Notes on a minibinder for a bacterial RimI-like enzyme

The target was a bacterial enzyme resembling RimI, the acetylase of ribosomal protein S18, and the sequence used may represent one domain of it. Its site spanned helices, strands and loops, with a mixture of nonpolar, polar and charged side chains.

Target sequence: MIQITRAEPADAGEILTVQRAAYVTEAQLYGDAFIAPLVESEAQLRAAIESALVLKALDGTRVVGAVRGRTQDRTLLVGRLVVAPDMQRRGIGTALMTRLEAEAPPEVEAFALFTGHQSEGNLRLYRRLGYRETHRERVHDHLTLVHLRKERTPAPR

Starting minibinder, 65 residues: EALSKEEARLIARALARQFGLSSESVEPLAEAIRQYVRRHGLDNLWDPDLLRIARQQKAIEERRR

Predicted complex (target, then binder):
Amino acid sequence: MIQITRAEPADAGEILTVQRAAYVTEAQLYGDAFIAPLVESEAQLRAAIESALVLKALDGTRVVGAVRGRTQDRTLLVGRLVVAPDMQRRGIGTALMTRLEAEAPPEVEAFALFTGHQSEGNLRLYRRLGYRETHRERVHDHLTLVHLRKERTPAPR
Amino acid sequence: EALSKEEARLIARALARQFGLSSESVEPLAEAIRQYVRRHGLDNLWDPDLLRIARQQKAIEERRR
Repeated sequence: MIQITRAEPADAGEILTVQRAAYVTEAQLYGDAFIAPLVESEAQLRAAIESALVLKALDGTRVVGAVRGRTQDRTLLVGRLVVAPDMQRRGIGTALMTRLEAEAPPEVEAFALFTGHQSEGNLRLYRRLGYRETHRERVHDHLTLVHLRKERTPAPR
Repeated sequence: EALSKEEARLIARALARQFGLSSESVEPLAEAIRQYVRRHGLDNLWDPDLLRIARQQKAIEERRR
């Protein structure tokens, strides 16, 4: 049974290990570029846990995924969605995203994120969750960022 | 919440490679990252902020050419 809960500062090292493992594929897709998630320090990740909405996915006591969101204006900026390579294709990414959207502060009216244009698994996941592409941003000959957005359903009350 | 010069350079090299910036942009990028962290905290330095910082450096390079 996979449980989704808020990350605590003590989780930073384990989340970073999953993050680095998950992003190796992204680095390979985009040529010789280092991707910032591969170089993030434990101190940076701990700081994010202390100040942003960071969720972890647990299989028993093992961290097998994470995601984070930061509110900017009325939009939750979503990033760093990771699932351990050996636990992929089991709905963990969906569970993380669904819970993050539900836990977003009440003032949030929309969710926004970006991913690489060749990150097909991520793109399928986001589209299935109702995100729609807003624009593309060519970054480099081998990397185009696909920006996606989803409007939040307002509560009736 | 300080970011060391070495940590900032590592991030800056990754950004420069990712965004196709010249190697001469690495030190200005590293300094921009360190200044950003001093003003906004280490907790605010991740993908949206890195993208913004890299775009700013790319605009600077384009003006100098």

All structures and binding outcomes here were predicted by computation, and none was measured. In each round, a script made one or more replacements in the running best, which at first was the starting design. Replacements always refer to binder positions.

Round 1. L50V, in the binder's third helix, reduced predicted binding and was not kept. Valine is shorter than leucine and branches next to the backbone, which generally suits a helix less well. However, neither the starting design nor the variant could be placed reliably on the target, so there were no contacts to explain the difference.

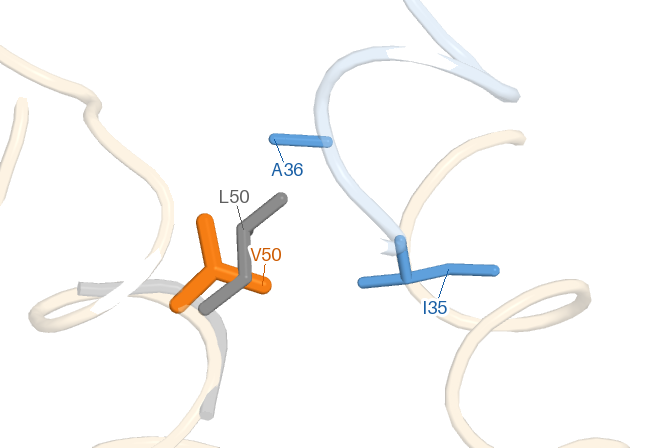
L50V near target I35 and A36, with the old binder laid onto the new pose, the old side chain in gray, the new one in orange and target residues in blue. These views use one predicted model apiece and draw its polar contacts as dashes; a bond that most other predictions lack is treated as absent in the text.

Round 2. With F19Y/P48F, the design was predicted to bind better and became the running best. The binder now took a defined position on the target. Y19, in its first helix, lay against target V139, L143 and L145, while F48, in the third helix, rested on target strand residues L77, L113 and F114. Both patches were nonpolar, a natural match for aromatic rings. Phenylalanine offers much more surface than proline and frees the backbone from proline's constraint, whereas tyrosine only adds a hydroxyl to an existing ring. The replacements arrived together, so neither could be credited alone.

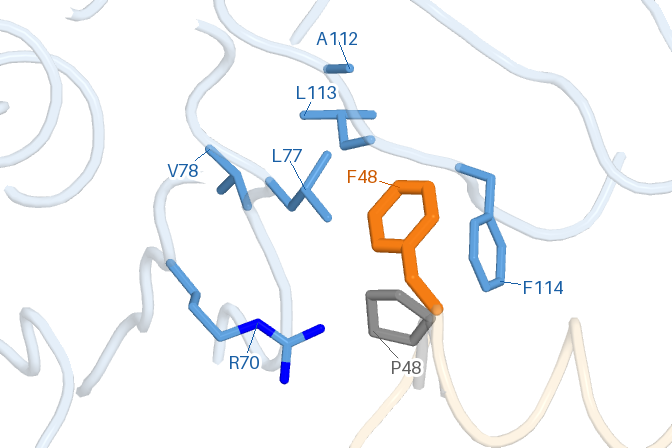
P48F with target R70, L77, V78, A112, L113 and F114.

Round 3. I11L/N44Q/Q57M improved predicted binding, and all three were carried forward. In the first helix, I11 had only grazed target V39 and Q44, whereas L11 sat firmly against V39. Binder loop residue 44 went from a marginal contact with target R70 to a hydrogen bond with it through the binder's backbone. Position 57, in the third helix, made no lasting contact as either residue. A closer leucine fit and a better anchored loop were both plausible contributors, but this round did not separate them.

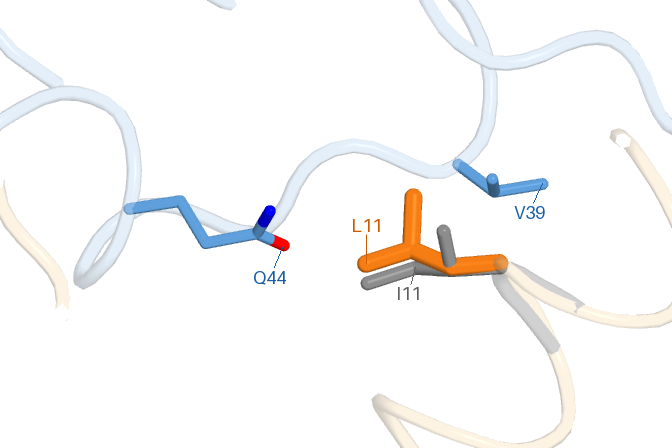
I11L with target V39 and Q44.

Round 4. F48H left predicted binding essentially unchanged, and the running best retained phenylalanine. Histidine still lay against target L77 and F114 but gave up the contact with L113. This suggested that a smaller, more polar ring could cover enough of the patch, and that reaching L113 was not essential.

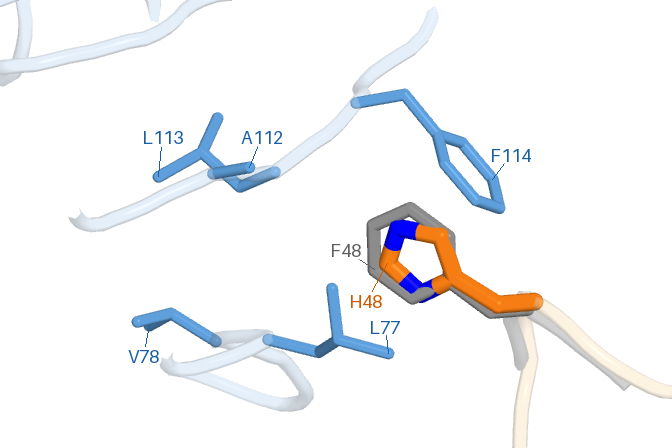
F48H with target L77, V78, A112, L113 and F114.

Round 5. The D47Q/L50I variant was predicted to bind far worse and was dropped. In the third helix, binder D47 had formed a salt bridge with target R80 and leaned against F114, while L50 had only brushed target A36 and R80. The variant had no reliable placement on the target. Glutamine lacks the negative charge that paired with R80, making the lost salt bridge a likely cause. Isoleucine could also have contributed, since it branches next to the backbone like the valine that fared worse at position 50 in round 1.

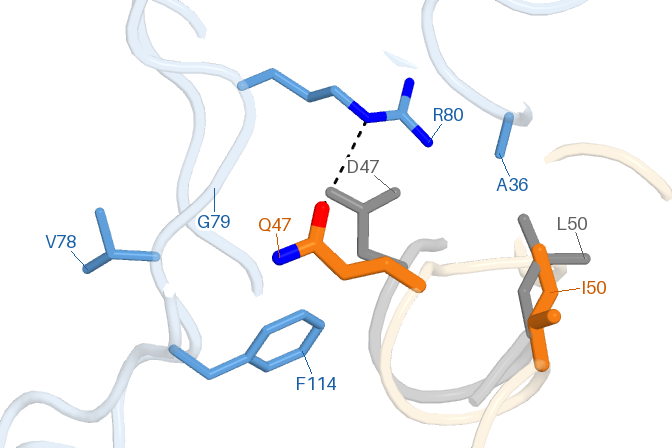
D47Q/L50I with target A36, V78, G79, R80 and F114.

Round 6. Q44L/F48P greatly reduced predicted binding, so the running best stood. Binder Q44 had made its backbone hydrogen bond to target R70, and F48 had covered target L77, L113 and F114. After the replacements, the binder's position was uncertain, as it had been in the earlier designs containing P48. That pattern pointed to the exchange of a broad ring for proline, although a cost from Q44L could not be excluded.

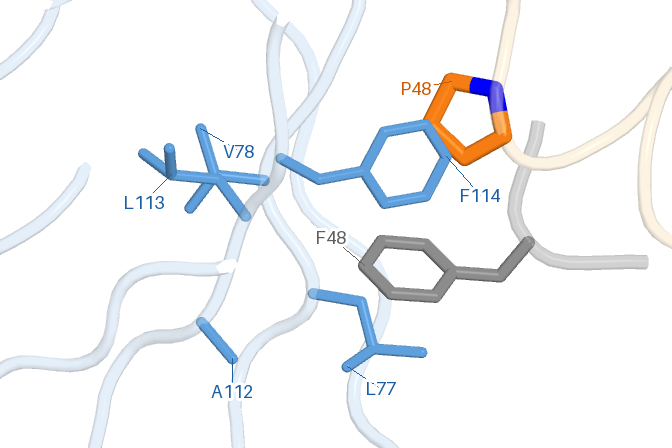
F48P with target L77, V78, A112, L113 and F114.

Round 7. F48I reduced predicted binding and was set aside. Isoleucine kept the contact with target F114 but lost those with L77 and L113. Being nonpolar was apparently not enough at this position, given that the more polar histidine had held on to L77 and matched phenylalanine. The simplest inference was that this strand surface preferred a flat ring able to span L77 and F114.

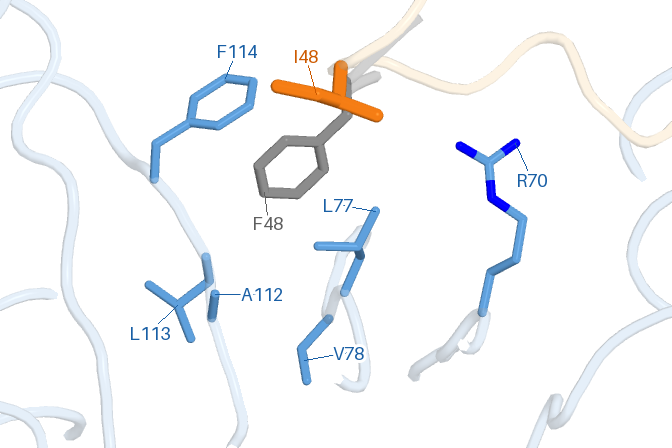
F48I with target R70, L77, V78, A112, L113 and F114.

Round 8. W46D improved predicted binding and joined the running best. The binder's loop tryptophan had spread across target A52, R68, G69 and R70. Aspartate traded that broad contact for a salt bridge with R70, and the backbone hydrogen bond from binder Q44 to the same arginine disappeared. Because this was a single replacement, the gain belonged to W46D. Complementing the positive charge of R70 seemed to be worth more than covering its surroundings with a bulky ring.

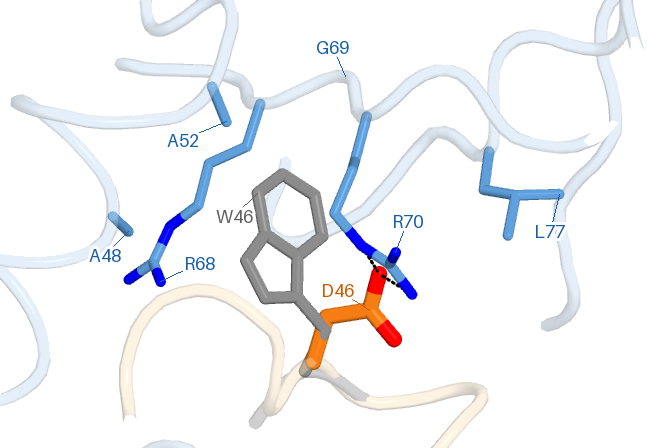
W46D with target A48, A52, R68, G69, R70 and L77.

Round 9. With L51S, the design was predicted to bind far worse, and leucine stayed. From the third helix, binder L51 had reached both target F114 and L145, whereas serine met only F114. Binder Y19 also lost its contact with target L143, and a new contact between binder R55 and target E137 did not compensate. A small polar side chain probably left this nonpolar part of the interface poorly filled, with effects extending to the first helix.

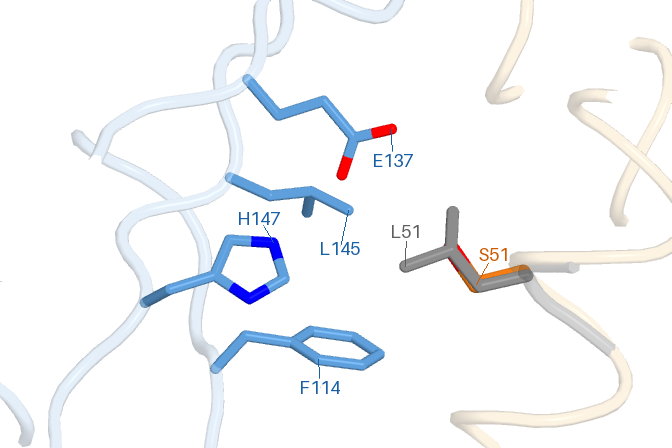
L51S with target F114, E137, L145 and H147.

Round 10. L42V/Q44L/D49S reduced predicted binding, and none of the three was kept. Binder loop residue L42 had nestled against Q44 and A47 on a target helix, which the shorter valine scarcely reached. Target R70 had been engaged by a hydrogen bond from binder Q44, present in the running best despite the earlier loss of the backbone bond, and by a salt bridge from D49 in the third helix. Leucine and serine only skimmed that arginine. Elsewhere, binder Q18 gained a backbone hydrogen bond to target H140, and binder R13 lost contact with target F34. Each replacement weakened a contact, so the cost could not be assigned to just one.

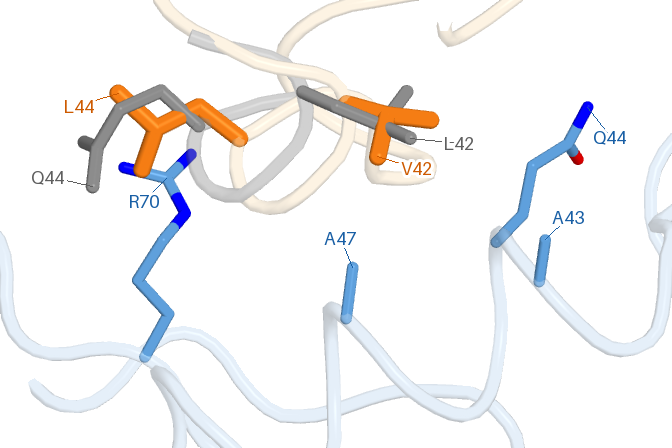
Binder L42V/Q44L with target A43, Q44, A47 and R70.

Round 11. The R13F/D49A variant was predicted to bind better and took over as the running best. In the first helix, F13 lay against target loop residue F34 as arginine had, now pairing one aromatic ring with another. A49 gave up the salt bridge to target R70 and made no persistent contact, but binder D46 settled more closely against that arginine. Binder Y19 lost its contact with target L143. The aromatic pairing, alanine's preference for helices or the closer fit of D46 might each have helped. Whatever the cause, the D49 salt bridge was dispensable in this combination.

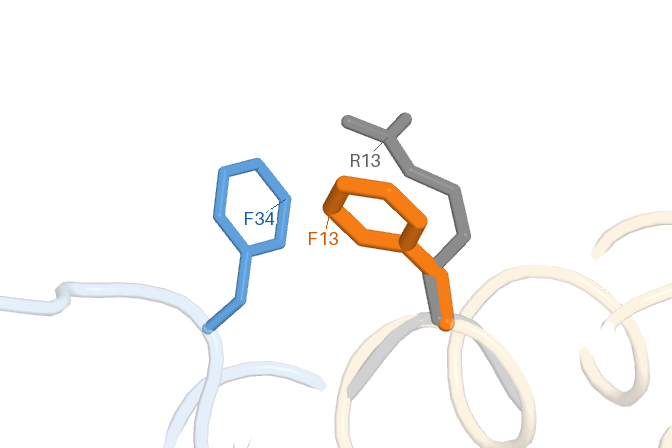
R13F with target F34.

Round 12. After L42V/K58R, predicted binding was about the same, and the pair was not adopted. As in round 10, valine loosened the contact that binder L42 had made with target Q44 and A47. In the third helix, R58 preserved lysine's hydrogen bond to the backbone of target V139, as might be expected of another long, positively charged donor. Unless the two effects cancelled, both replacements were tolerated. That hinted that the decline in round 10 owed more to the changes around target R70.

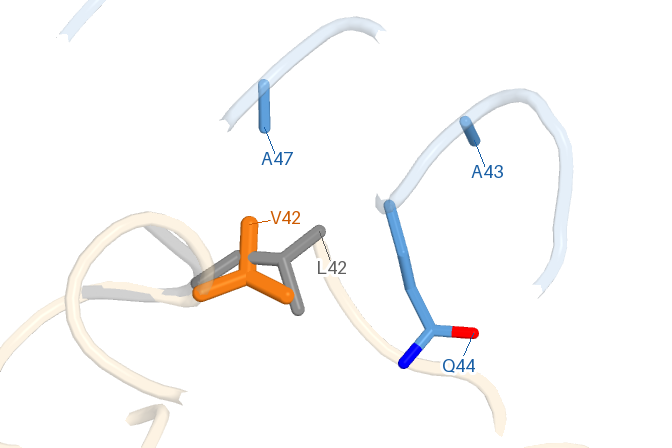
L42V with target A43, Q44 and A47.

Round 13. H40N made no appreciable difference to predicted binding, and histidine remained. This position in the binder's second helix had no consistent contact with the target as either residue, which fitted the neutral outcome.

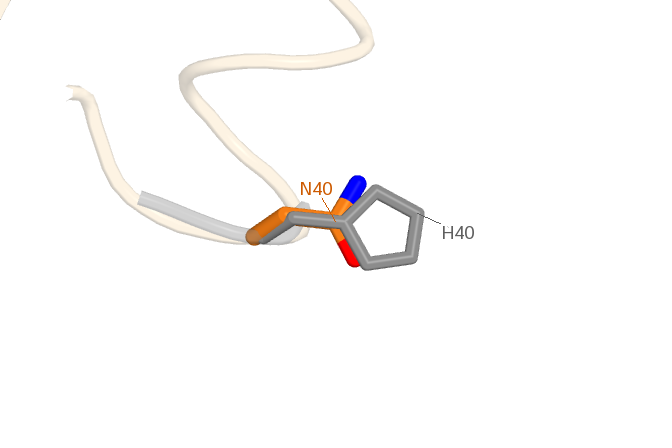
H40N, with no target residue near enough to be drawn.

Round 14. D43G improved predicted binding and was carried forward. The binder's loop aspartate had rested against target helix residues A47 and S51, whereas glycine formed a hydrogen bond to S51 through its own backbone. Binder R17 meanwhile lost its contact with target F34. Glycine has no side chain and can adopt backbone angles that other residues disfavor, so it probably let the loop approach the target helix in a geometry suited to that bond.

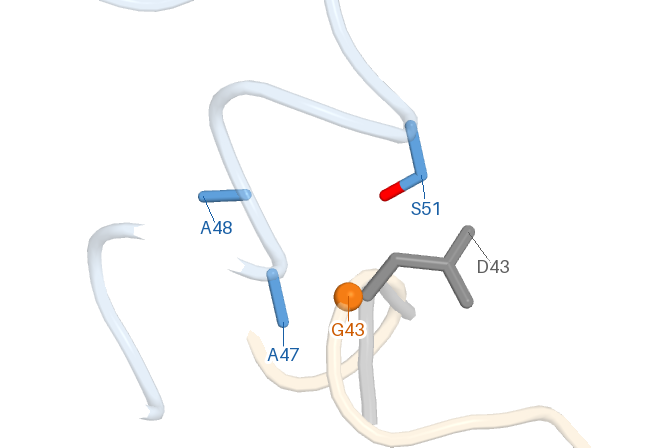
D43G with target A47, A48 and S51.

Round 15. With L3S/R17Y/L50V, the design was predicted to bind worse and was discarded. Binder L3, in the opening loop, had leaned on target Q44, a contact that serine did not maintain. In the first helix, R17 had made a salt bridge with target D32 and a backbone hydrogen bond to target H140; tyrosine stayed against D32 but made neither bond. V50 lost leucine's faint contacts with target A36 and R80. Binder A14 and Q18 also came away from target I35, although binder E7 gained contact with target S41 and Q18 with target L143. The missing charge pair was a plausible cost, but it could not be isolated, particularly as L50V alone had been unfavorable in round 1.

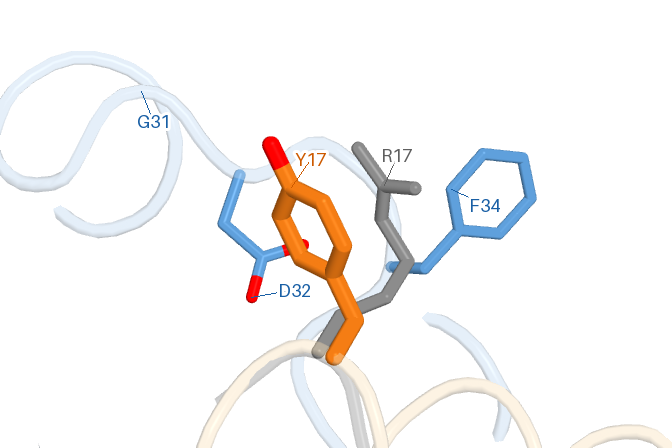
R17Y with target G31, D32 and F34.

Round 16. Q18T/V26I left predicted binding roughly unchanged, and the running best was retained. Binder Q18, in the first helix, had lain against target I35 and formed a hydrogen bond to the backbone of A36. The shorter threonine made only glancing contacts with target F34, I35, V139, H140 and L143, and binder A14 lost its contact with F34. Position 26, in the second helix, did not engage the target steadily before or after. The contacts did not explain why these losses carried no clear penalty.

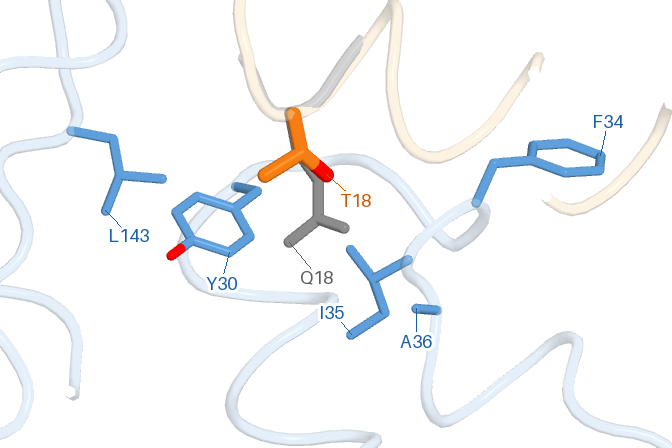
Q18T with target Y30, F34, I35, A36 and L143.

The best design overall came from round 14 and carried I11L/R13F/F19Y/D43G/N44Q/W46D/P48F/D49A/Q57M. It was predicted to bind far better than the start, and its interface was modelled with confidence.

Final sequence: EALSKEEARLLAFALARQYGLSSESVEPLAEAIRQYVRRHGLGQLDDFALLRIARQMKAIEERRR

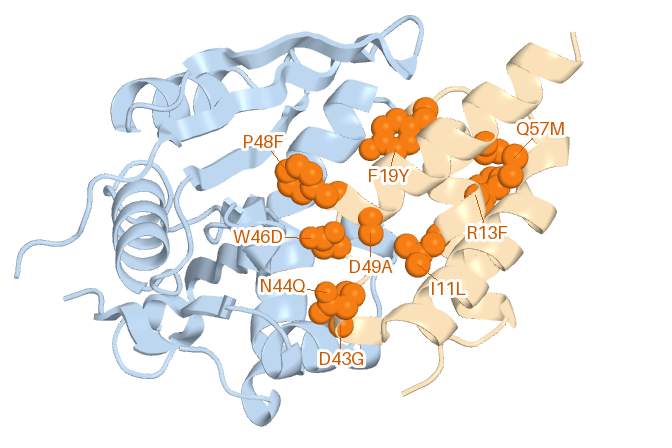
The whole final complex, with the target in pale blue, the binder in pale orange and side chains that differ from the start as orange spheres.

Taken together, the predictions favored a binder whose third helix filled the target's nonpolar strand surface. Binder position 48 did best with a flat ring across target L77 and F114, with phenylalanine and histidine about equal. Position 51 favored the nonpolar bulk of leucine against target F114 and L145. Beside this patch, the predictions favored acidic side chains facing the target's arginines: D46 for R70 and, on less direct evidence, D47 for R80. Glycine at binder position 43 was preferred to aspartate where the loop met target S51.

The binder's first helix supplied much of the remaining modelled interface, with L11 on target A36 and V39, F13 on F34, Y19 on V139 and L143, and a positive R17 paired with D32. Each of these was changed only alongside other replacements, so their individual importance was less certain. The replacements tried at binder positions 18, 26, 40 and 58 appeared to be tolerated.

The predictions argued against isoleucine or proline at binder position 48, a small polar residue such as serine at 51, and side chains branched next to the backbone at 50. They also disfavored combinations that removed the charge of binder D47 or R17, or that stripped target R70 of its polar partners at binder positions 44 and 49 together.